Side-chain changes in a nanobody against a Bradymonadales DUF5063 protein

The starting design is a nanobody (VHH) that sets all three CDR loops against helices and neighbouring loops of its target, a DUF5063 domain-containing protein from Bradymonadales. Every structure and effect on binding described here comes from computation, not experiment.

Target sequence: MHTGLMSTELFCYRARAFCNLIENTSHYGHKELQHLVSALALLYSEANRLILCDVDEVDDEQQPPSVKQTEREVIVNRITAALHQEYYRVVDPLNIYESPAPTMSQISDDLTDIWQELTIGLRLWDRVNAKDRRLAQWHWAFSFSSHWGLHAVNAITYMHHTLARMR

Starting nanobody: DVQLVESGGGLVQPGGSLRLSCAASGDNISNYLMGWYRQAPGKQRELVATILNANMITYADSVKGRFTISRDNAKNTVYLQMNSLRPEDTAVYYCNAKKYIGGGQYDKYWGQGTLVTVSS

In silico complex, binder last:
């Protein structure tokens, strides 16, 4: 079910909650990691409700504002300092015949990529006008399908297994 | 580097149908946001339809229920089925592709266009 603005407003709330956790957590014990996985799962659920709104950018040469590399590096470094195990294995679950070895992924990259795409949209949304909010919605929907959606699923997998080992 | 080639335009009577094709080369377009735009004489180019995947399809209000966008990833091709055509649908129709490259950035590619004329 797609409810337009109401769904996007809830998505924005979830995106802000996730970004706040990423920006303000200095260590991940069991409680903190459980909060992060819950925030990411709720965000992922709302992302599936996003609709791709019409944003005509042919005569508008504006793209969503970028996040500077230096800003991204602050986030990567915070996550890396706050987590013990950086790397984990990922497989393509639909390629059961051809992939004998798993691919290595980095949790800091996954969470930072998610944070970046969310933050781009939040900066547009917080300008509080219809054009920028449609662009935020468009950006979140497009980047979810094309980029951060897979990072979210992989990060949830990592956090689920990590929590199971924190006895 | 992506090239887009449209085909299927022509002269058709009101109430008729046409199917436009957009063949892509140079890259696999399965992850691209594909779209059809149109530009009538003296008017600005306007969005007709976009497709990212089966669950993310957008139509302009003026074409809803009459036009259908689809894709065939095996042929690297996007289609626009246009039914119940009206004189106001007369325009040059352009295929557009957007490749997301991350961090709010994307590349855009345009075809050369194919003319659709709806006239008695």
């Amino acid at each position: 079910m797609h409810t337009g603005l109401m769904s996007t407003e809830l998505f924005c709330y979830r995106a802000r909650a996730f970004c706040n956790l990423i920006e303000n957590t200095s260590h991940y014990g069991h409680k903190e990691l459980q909060h992060l996985v819950s925030a990411l799962a709720l965000l992922y659920s709302e992302a599936n409700r996003l609709i791709l709104c019409d944003v005509d950018e042919v005569d508008d040469e504006q793209q969503p504002p970028s996040v500077k590399q230096t800003e991204r590096e602050v986030i990567v470094n915070r996550i890396t300092a706050a987590l013990h195990q950086e790397y984990y294995r990922v497989v393509d679950p639909l390629n059961i015949y051809e992939s004998p070895a798993p691919t290595m992924s980095q949790i800091s990259d996954d969470l930072t990529d998610i944070w970046q795409e969310l933050t781009i949209g939040l900066r547009l949304w917080d300008r509080v006008n219809a054009k920028d909010r449609r662009l935020a919605q468009w950006h979140w929907a497009f980047s979810f399908s094309s980029h951060w959606g897979l990072h979210a699923v992989n990060a949830i997998t990592y956090m689920h297994h990590t929590l199971a080992r924190m006895r | 580097d992506v090239q887009l080639v449209e085909s299927g335009g022509g002269l058709v009577q009101p109430g008729g149908s046409l199917r436009l094709s957009c063949a892509a080369s140079g890259d696999n377009i399965s992850n691209y946001l594909m779209g059809w735009y149109r530009q009538a004489p003296g008017k600005q180019r306007e969005l007709v339809a976009t497709i990212l995947n089966a669950n993310m399809i957008t139509y302009a209000d003026s074409v809803k229920g009459r036009f259908t966008i689809s894709r065939d990833n095996a042929k690297n091709t996007v289609y626009l089925q246009m039914n119940s055509l009206r004189p106001e649908d007369t325009a040059v129709y352009y295929c557009n592709a957007k490749k997301y490259i991350g961090g709010g950035q994307y590349d855009k590619y345009w075809g050369q266009g194919t003319l659709v004329t709806v006239s008695s």

Numbering is sequential along each chain, not by an antibody scheme. Binder Leu33 and Lys98 rest on target Trp138 and Phe142, while binder Tyr100 lies against Phe142 and its neighbours and hydrogen-bonds to target Glu117. All changes are in the binder, and the starting design is the first running best.

1. Changing leucine 52 to asparagine and tyrosine 106 to glutamate is predicted to impair binding greatly. The leucine lay on target Phe142 and the tyrosine on Trp138. No reliable pose emerges, but polar replacements may suit this aromatic patch poorly.

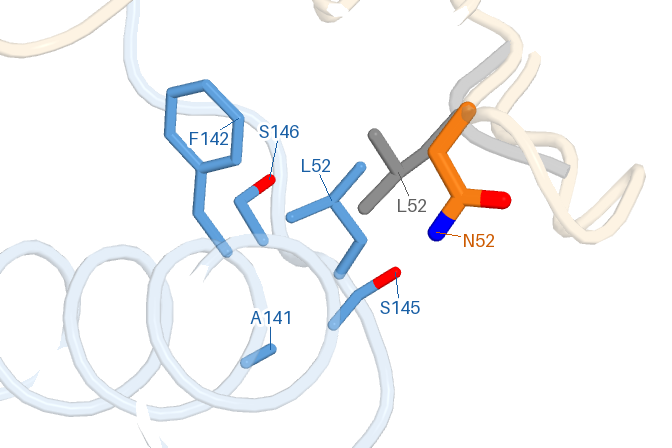
Leucine 52 to asparagine, overlaid on the earlier pose near target Phe142 and Ser145, with the old side chain gray, the new orange and the target blue. In every panel, a dashed line is a polar contact in that particular model; a bond that most other predictions lack is treated as absent in the text.

2. With glycine 104 to tyrosine and tyrosine 106 to leucine, the candidate is expected to be a weaker binder. Tyr104 gains packing against target Pro64, Ile120, Trp138 and His139. Leu106 reaches target Phe142 but gives up hydrogen bonds to Glu57 and Gln63, which may outweigh that gain.

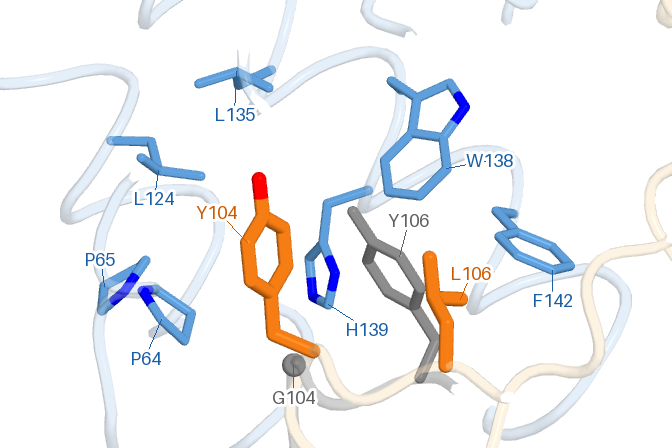
Glycine 104 to tyrosine and tyrosine 106 to leucine, near target Pro64, Trp138 and Phe142.

3. Together, leucine 52 to isoleucine, methionine 56 to arginine and glutamine 105 to arginine are predicted to improve binding. Where methionine only grazed the target, Arg56 hydrogen-bonds to the backbone of its Ala47 and Leu50, plausibly anchoring CDR2. Ile52 keeps target Phe142 and trades Ser145 for the more hydrophobic target Leu52; Arg105 makes little contact. This candidate becomes the running best.

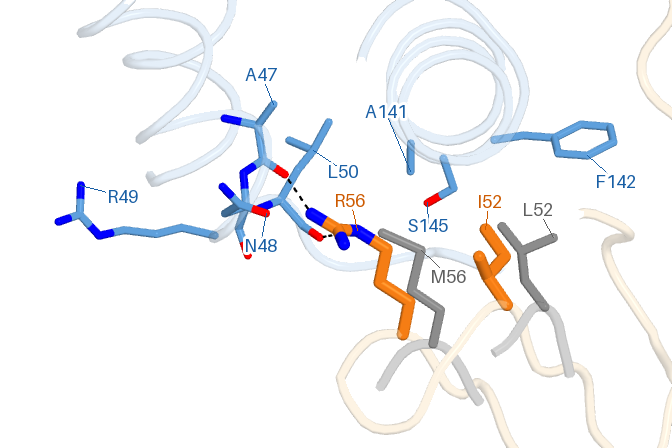
Methionine 56 to arginine and leucine 52 to isoleucine, near target Ala47, Leu50 and Phe142.

4. Glycine 102 to glutamine with glycine 104 to tyrosine leaves predicted binding about the same. Gln102 hydrogen-bonds to target Asp113 and Gln116, and Tyr104 packs as in candidate 2, while binder Tyr106 loses its packing on target Gln63. The added contacts bring no evident advantage, and neither change is kept.

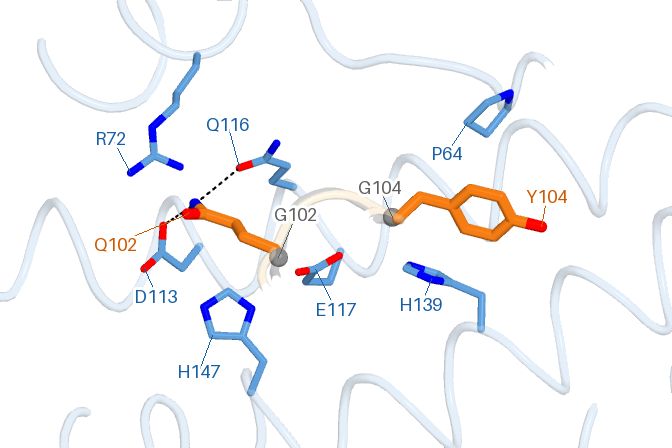
Glycine 102 to glutamine and glycine 104 to tyrosine, near target Pro64, Asp113 and Gln116.

5. A much weaker binder is expected from isoleucine 52 to arginine with glycine 104 to aspartate. The candidate cannot be placed with confidence. Charge may be unwelcome where isoleucine lay against target Leu52 and Phe142, and Asp104 could repel target Glu117.

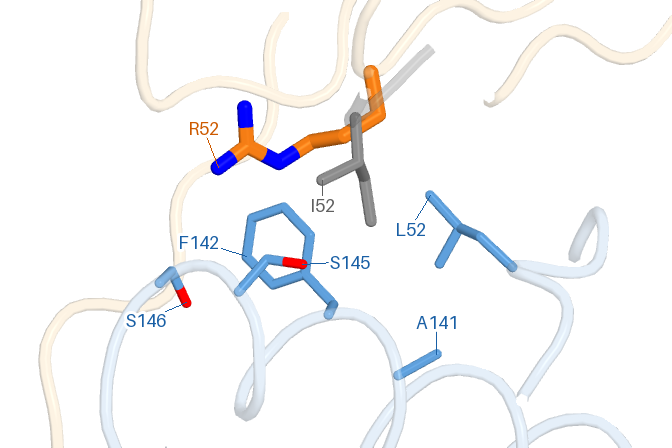
Isoleucine 52 to arginine, beside target Leu52 and Phe142.

6. Reverting isoleucine 52 to leucine, alongside aspartate 107 to glutamate, is predicted to impair binding. The leucine exchanges target Leu52 for Ser145. Position 107 has no persistent contact in either form, so isoleucine's hydrophobic fit is the likelier difference.

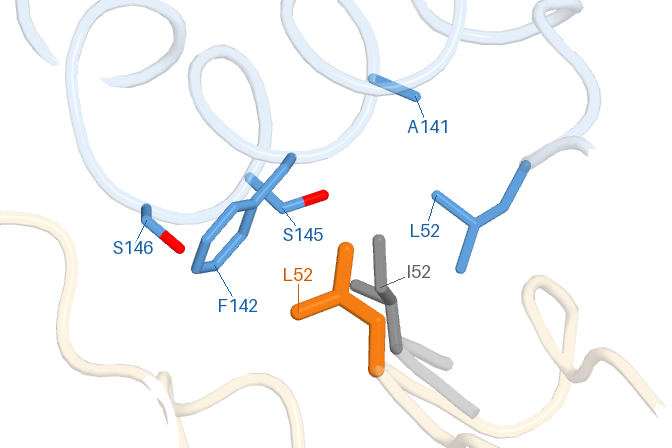
Isoleucine 52 to leucine, among target Leu52, Phe142 and Ser145.

7. The candidate carrying isoleucine 57 to serine and glycine 103 to aspartate is expected to be a weaker binder. Position 57 stays peripheral. Asp103 bonds to target Gln116 but loses glycine's backbone hydrogen bond to Glu117, perhaps because the two carboxylates repel.

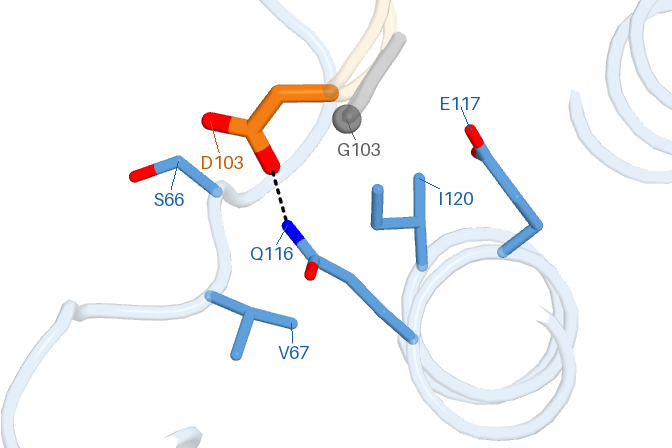
Glycine 103 to aspartate, near target Ser66, Gln116 and Glu117.

8. Arginine 56 to leucine, tyrosine 100 to tryptophan and glycine 103 to tyrosine are together predicted to impair binding. Trp100 preserves the old contacts, and Tyr103 adds a hydrogen bond to target Asp113. Leucine cannot make arginine's bonds to the target backbone, which is the most visible loss.

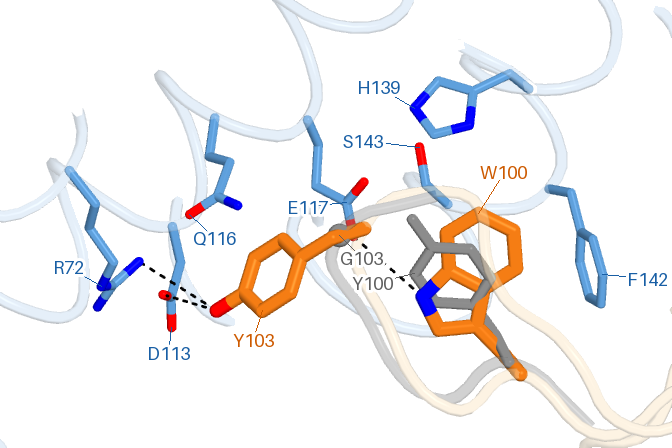
Tyrosine 100 to tryptophan and glycine 103 to tyrosine, near target Asp113, Glu117 and Phe142.

9. Leucine 33 to threonine with isoleucine 52 to valine is expected to give a far weaker binder. Both original residues lean on target Phe142. Shortening them together may leave that ring poorly covered, though there is no dependable pose to show it.

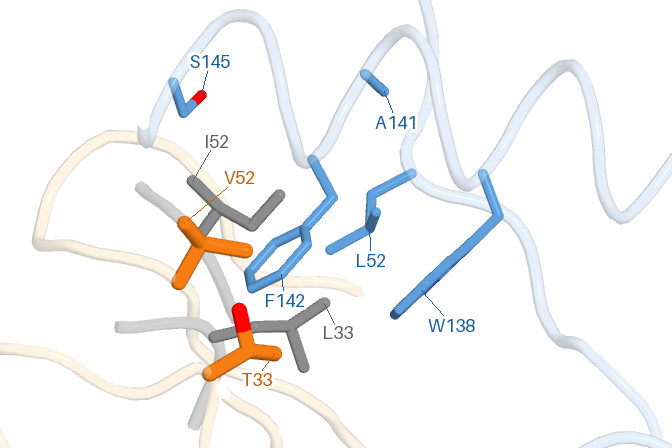
Leucine 33 to threonine and isoleucine 52 to valine, near target Trp138 and Phe142.

10. Changing isoleucine 57 to glycine and tyrosine 100 to valine is predicted to impair binding. Valine retains some packing but no longer reaches target Glu117 or His139. Binder Arg56 also loses its bond to target Leu50, possibly because the adjacent glycine loosens CDR2.

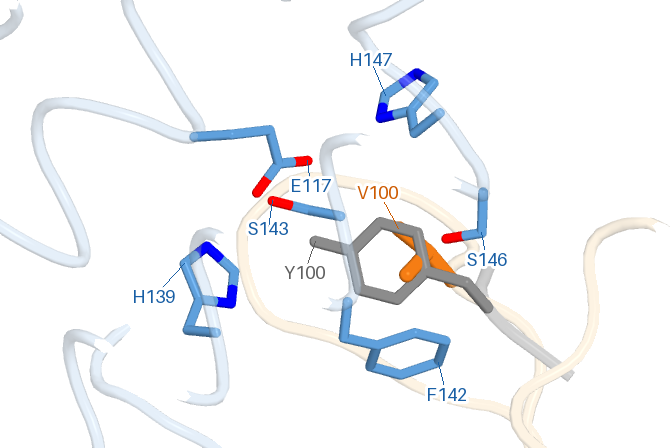
Tyrosine 100 to valine, near target Glu117, His139 and Phe142.

11. A weaker binder is expected from isoleucine 52 to valine plus glycine 104 to phenylalanine. Val52 only brushes target Leu52 and Phe142. Phe104 finds target Ile120, Leu124 and Leu135, apparently too little compensation, as binder Lys98 and Tyr106 also lose packing on target Trp138 and Gln63, respectively.

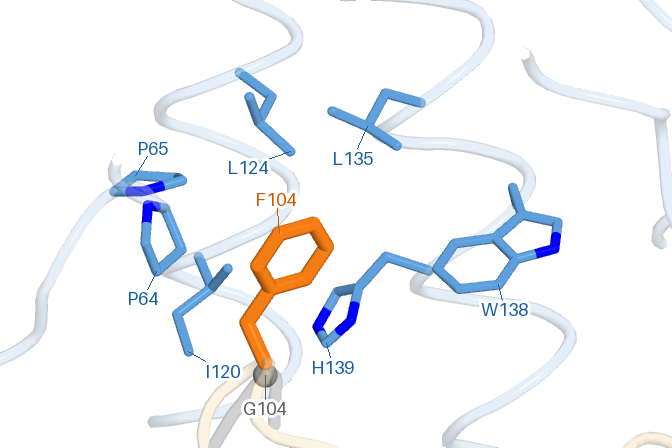
Glycine 104 to phenylalanine, beside target Ile120, Leu124 and Leu135.

12. Isoleucine 52 to leucine with arginine 56 to phenylalanine is predicted to impair binding. Phe56 rests on target Ala141, but its ring cannot replace arginine's hydrogen bonds. Neither changed position now packs against target Leu52, which probably adds to the cost.

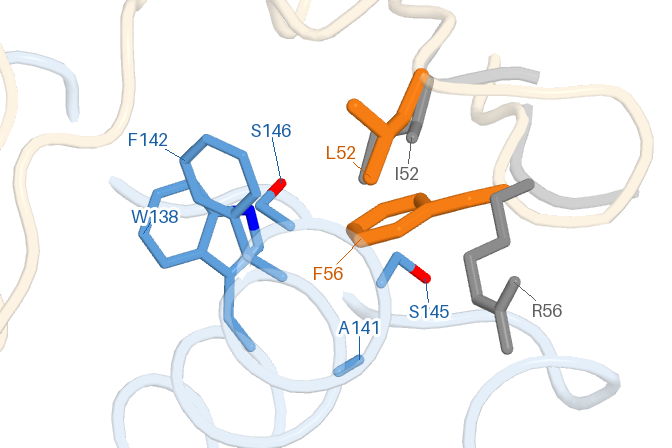
Arginine 56 to phenylalanine and isoleucine 52 to leucine near target Ala141 and Phe142, with the old binder overlaid on the new pose.

13. With arginine 56 to glutamine and tyrosine 100 to glutamate, the candidate is expected to be a much weaker binder. Gln56 keeps the bond to target Leu50 but not Ala47. Glu100 abandons target His139 and Phe142 and brings negative charge close to Glu117, probably turning an attraction into repulsion.

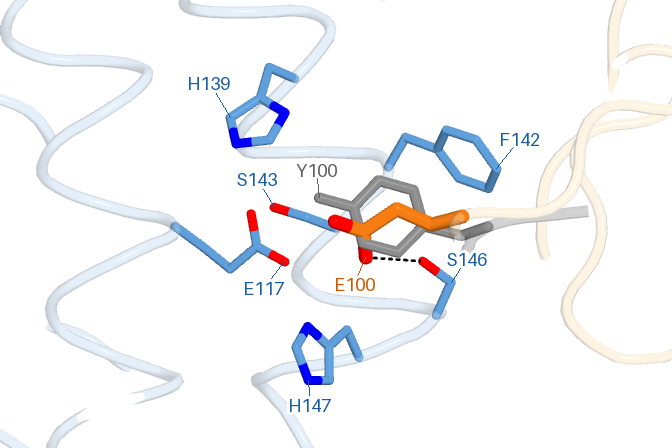
Tyrosine 100 to glutamate, near target Glu117, Ser146 and His147.

14. Arginine 56 to lysine, glycine 104 to glutamine and arginine 105 to methionine are predicted to impair binding severely. Lysine keeps the charge but lacks arginine's forked group for bonding to target Ala47 and Leu50. Without a trustworthy pose, the cause remains open.

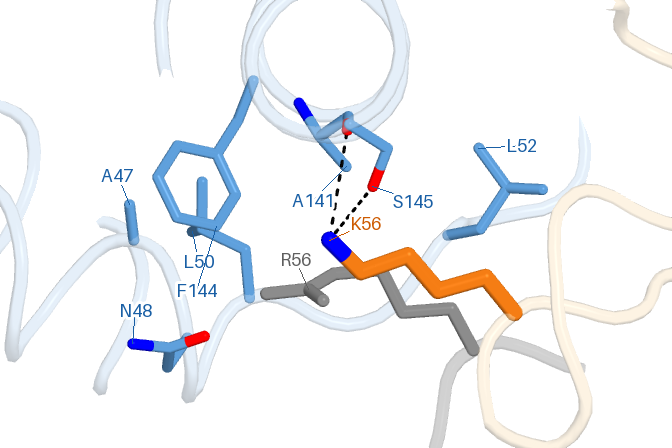
Arginine 56 to lysine, near target Ala47, Asn48 and Leu50.

15. A far weaker binder is expected from leucine 33 to isoleucine, tyrosine 59 to methionine and glycine 104 to asparagine. Ile33 loses target Trp138, Met59 makes no lasting contact, and Asn104 meets target Gln63 and Pro64. The nanobody shifts, gaining a salt bridge to target Asp60 but losing hydrogen bonds to Ala47 and Ser146, so the cost seems widely spread.

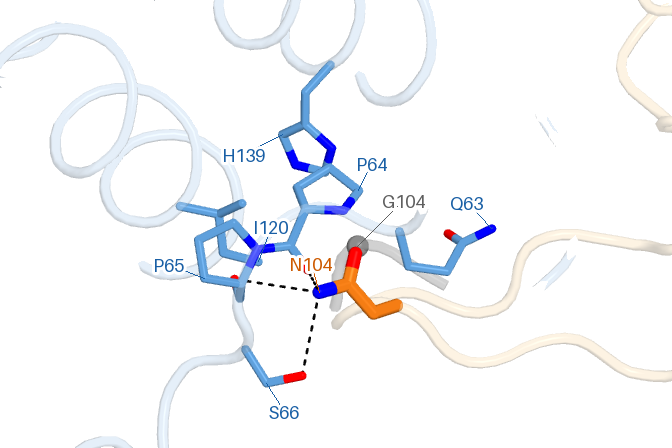
Glycine 104 to asparagine, beside target Gln63 and Pro64.

16. Threonine 58 to histidine with isoleucine 101 to leucine is predicted to improve binding. His58 replaces a hydrogen bond to the backbone of target Leu52 with packing on that residue, retaining Cys53 and Asp54. Position 101 has no stable contact either way, making the ring's broader surface the likelier cause. Both changes enter the running best.

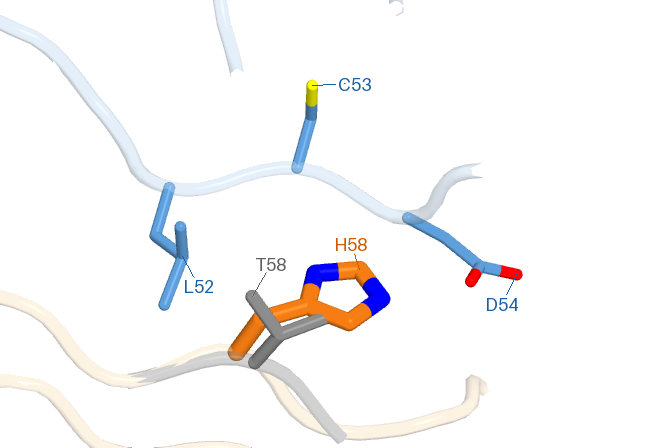
Threonine 58 to histidine, beside target Leu52, Cys53 and Asp54.

17. Combining isoleucine 52 to valine, tyrosine 100 to isoleucine and glycine 104 to alanine is expected to give a much weaker binder. Its placement is uncertain, but two side chains that covered target Phe142 shrink, and isoleucine cannot supply tyrosine's hydrogen bond to Glu117.

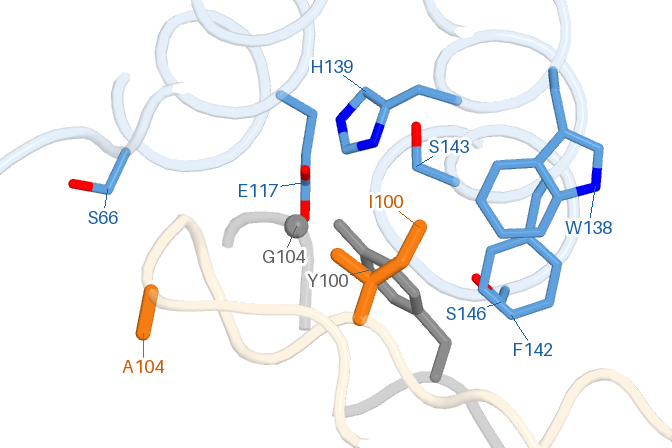
Tyrosine 100 to isoleucine and glycine 104 to alanine, near target Glu117, His139 and Phe142.

18. Tyrosine 100 to tryptophan with tyrosine 106 to aspartate is predicted to impair binding greatly. No convincing pose results. Since Trp100 kept its contacts in candidate 8, suspicion falls on replacing the Tyr106 ring with a charge beside target Trp138 and Phe142.

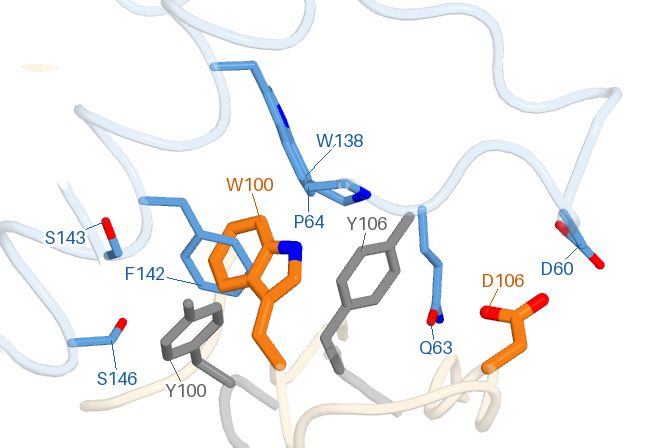
Tyrosine 100 to tryptophan and tyrosine 106 to aspartate, overlaid on the earlier pose near target Gln63, Trp138 and Phe142.

The overall best is candidate 16, carrying Ile52, Arg56, His58, Leu101 and Arg105. Its interface is confidently modelled, and it is expected to be a much stronger binder than the starting design.

Final nanobody: DVQLVESGGGLVQPGGSLRLSCAASGDNISNYLMGWYRQAPGKQRELVATIINANRIHYADSVKGRFTISRDNAKNTVYLQMNSLRPEDTAVYYCNAKKYLGGGRYDKYWGQGTLVTVSS

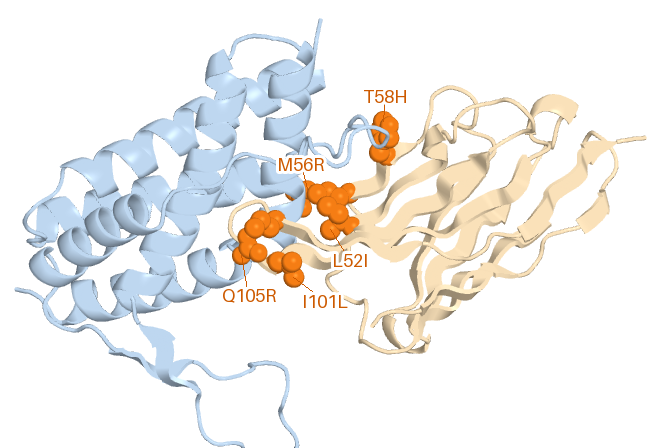
The final complex, with the target pale blue, the binder pale orange and side chains that differ from the start as orange spheres.

The predictions favor hydrophobic cover for target Trp138 and Phe142, supplied by binder Leu33, Ile52, the stem of Lys98 and the rings of Tyr100 and Tyr106. Around this core they favor hydrogen-bond donors: binder Tyr100 and the Gly103 backbone for target Glu117, and binder Arg56 for the backbone of target Ala47, Asn48 and Leu50. Binder His58 suits the loop around target Cys53, while binder Lys98 and Lys108 form salt bridges with target Glu57 and Asp60.

Because the changes come in groups, individual preferences remain inferences. The predictions argue against shrinking or adding polarity to the core, replacing Arg56, and placing acidic side chains near target Glu117. Extra bulk at binder position 104 can add contacts, but no candidate carrying it is predicted to improve binding.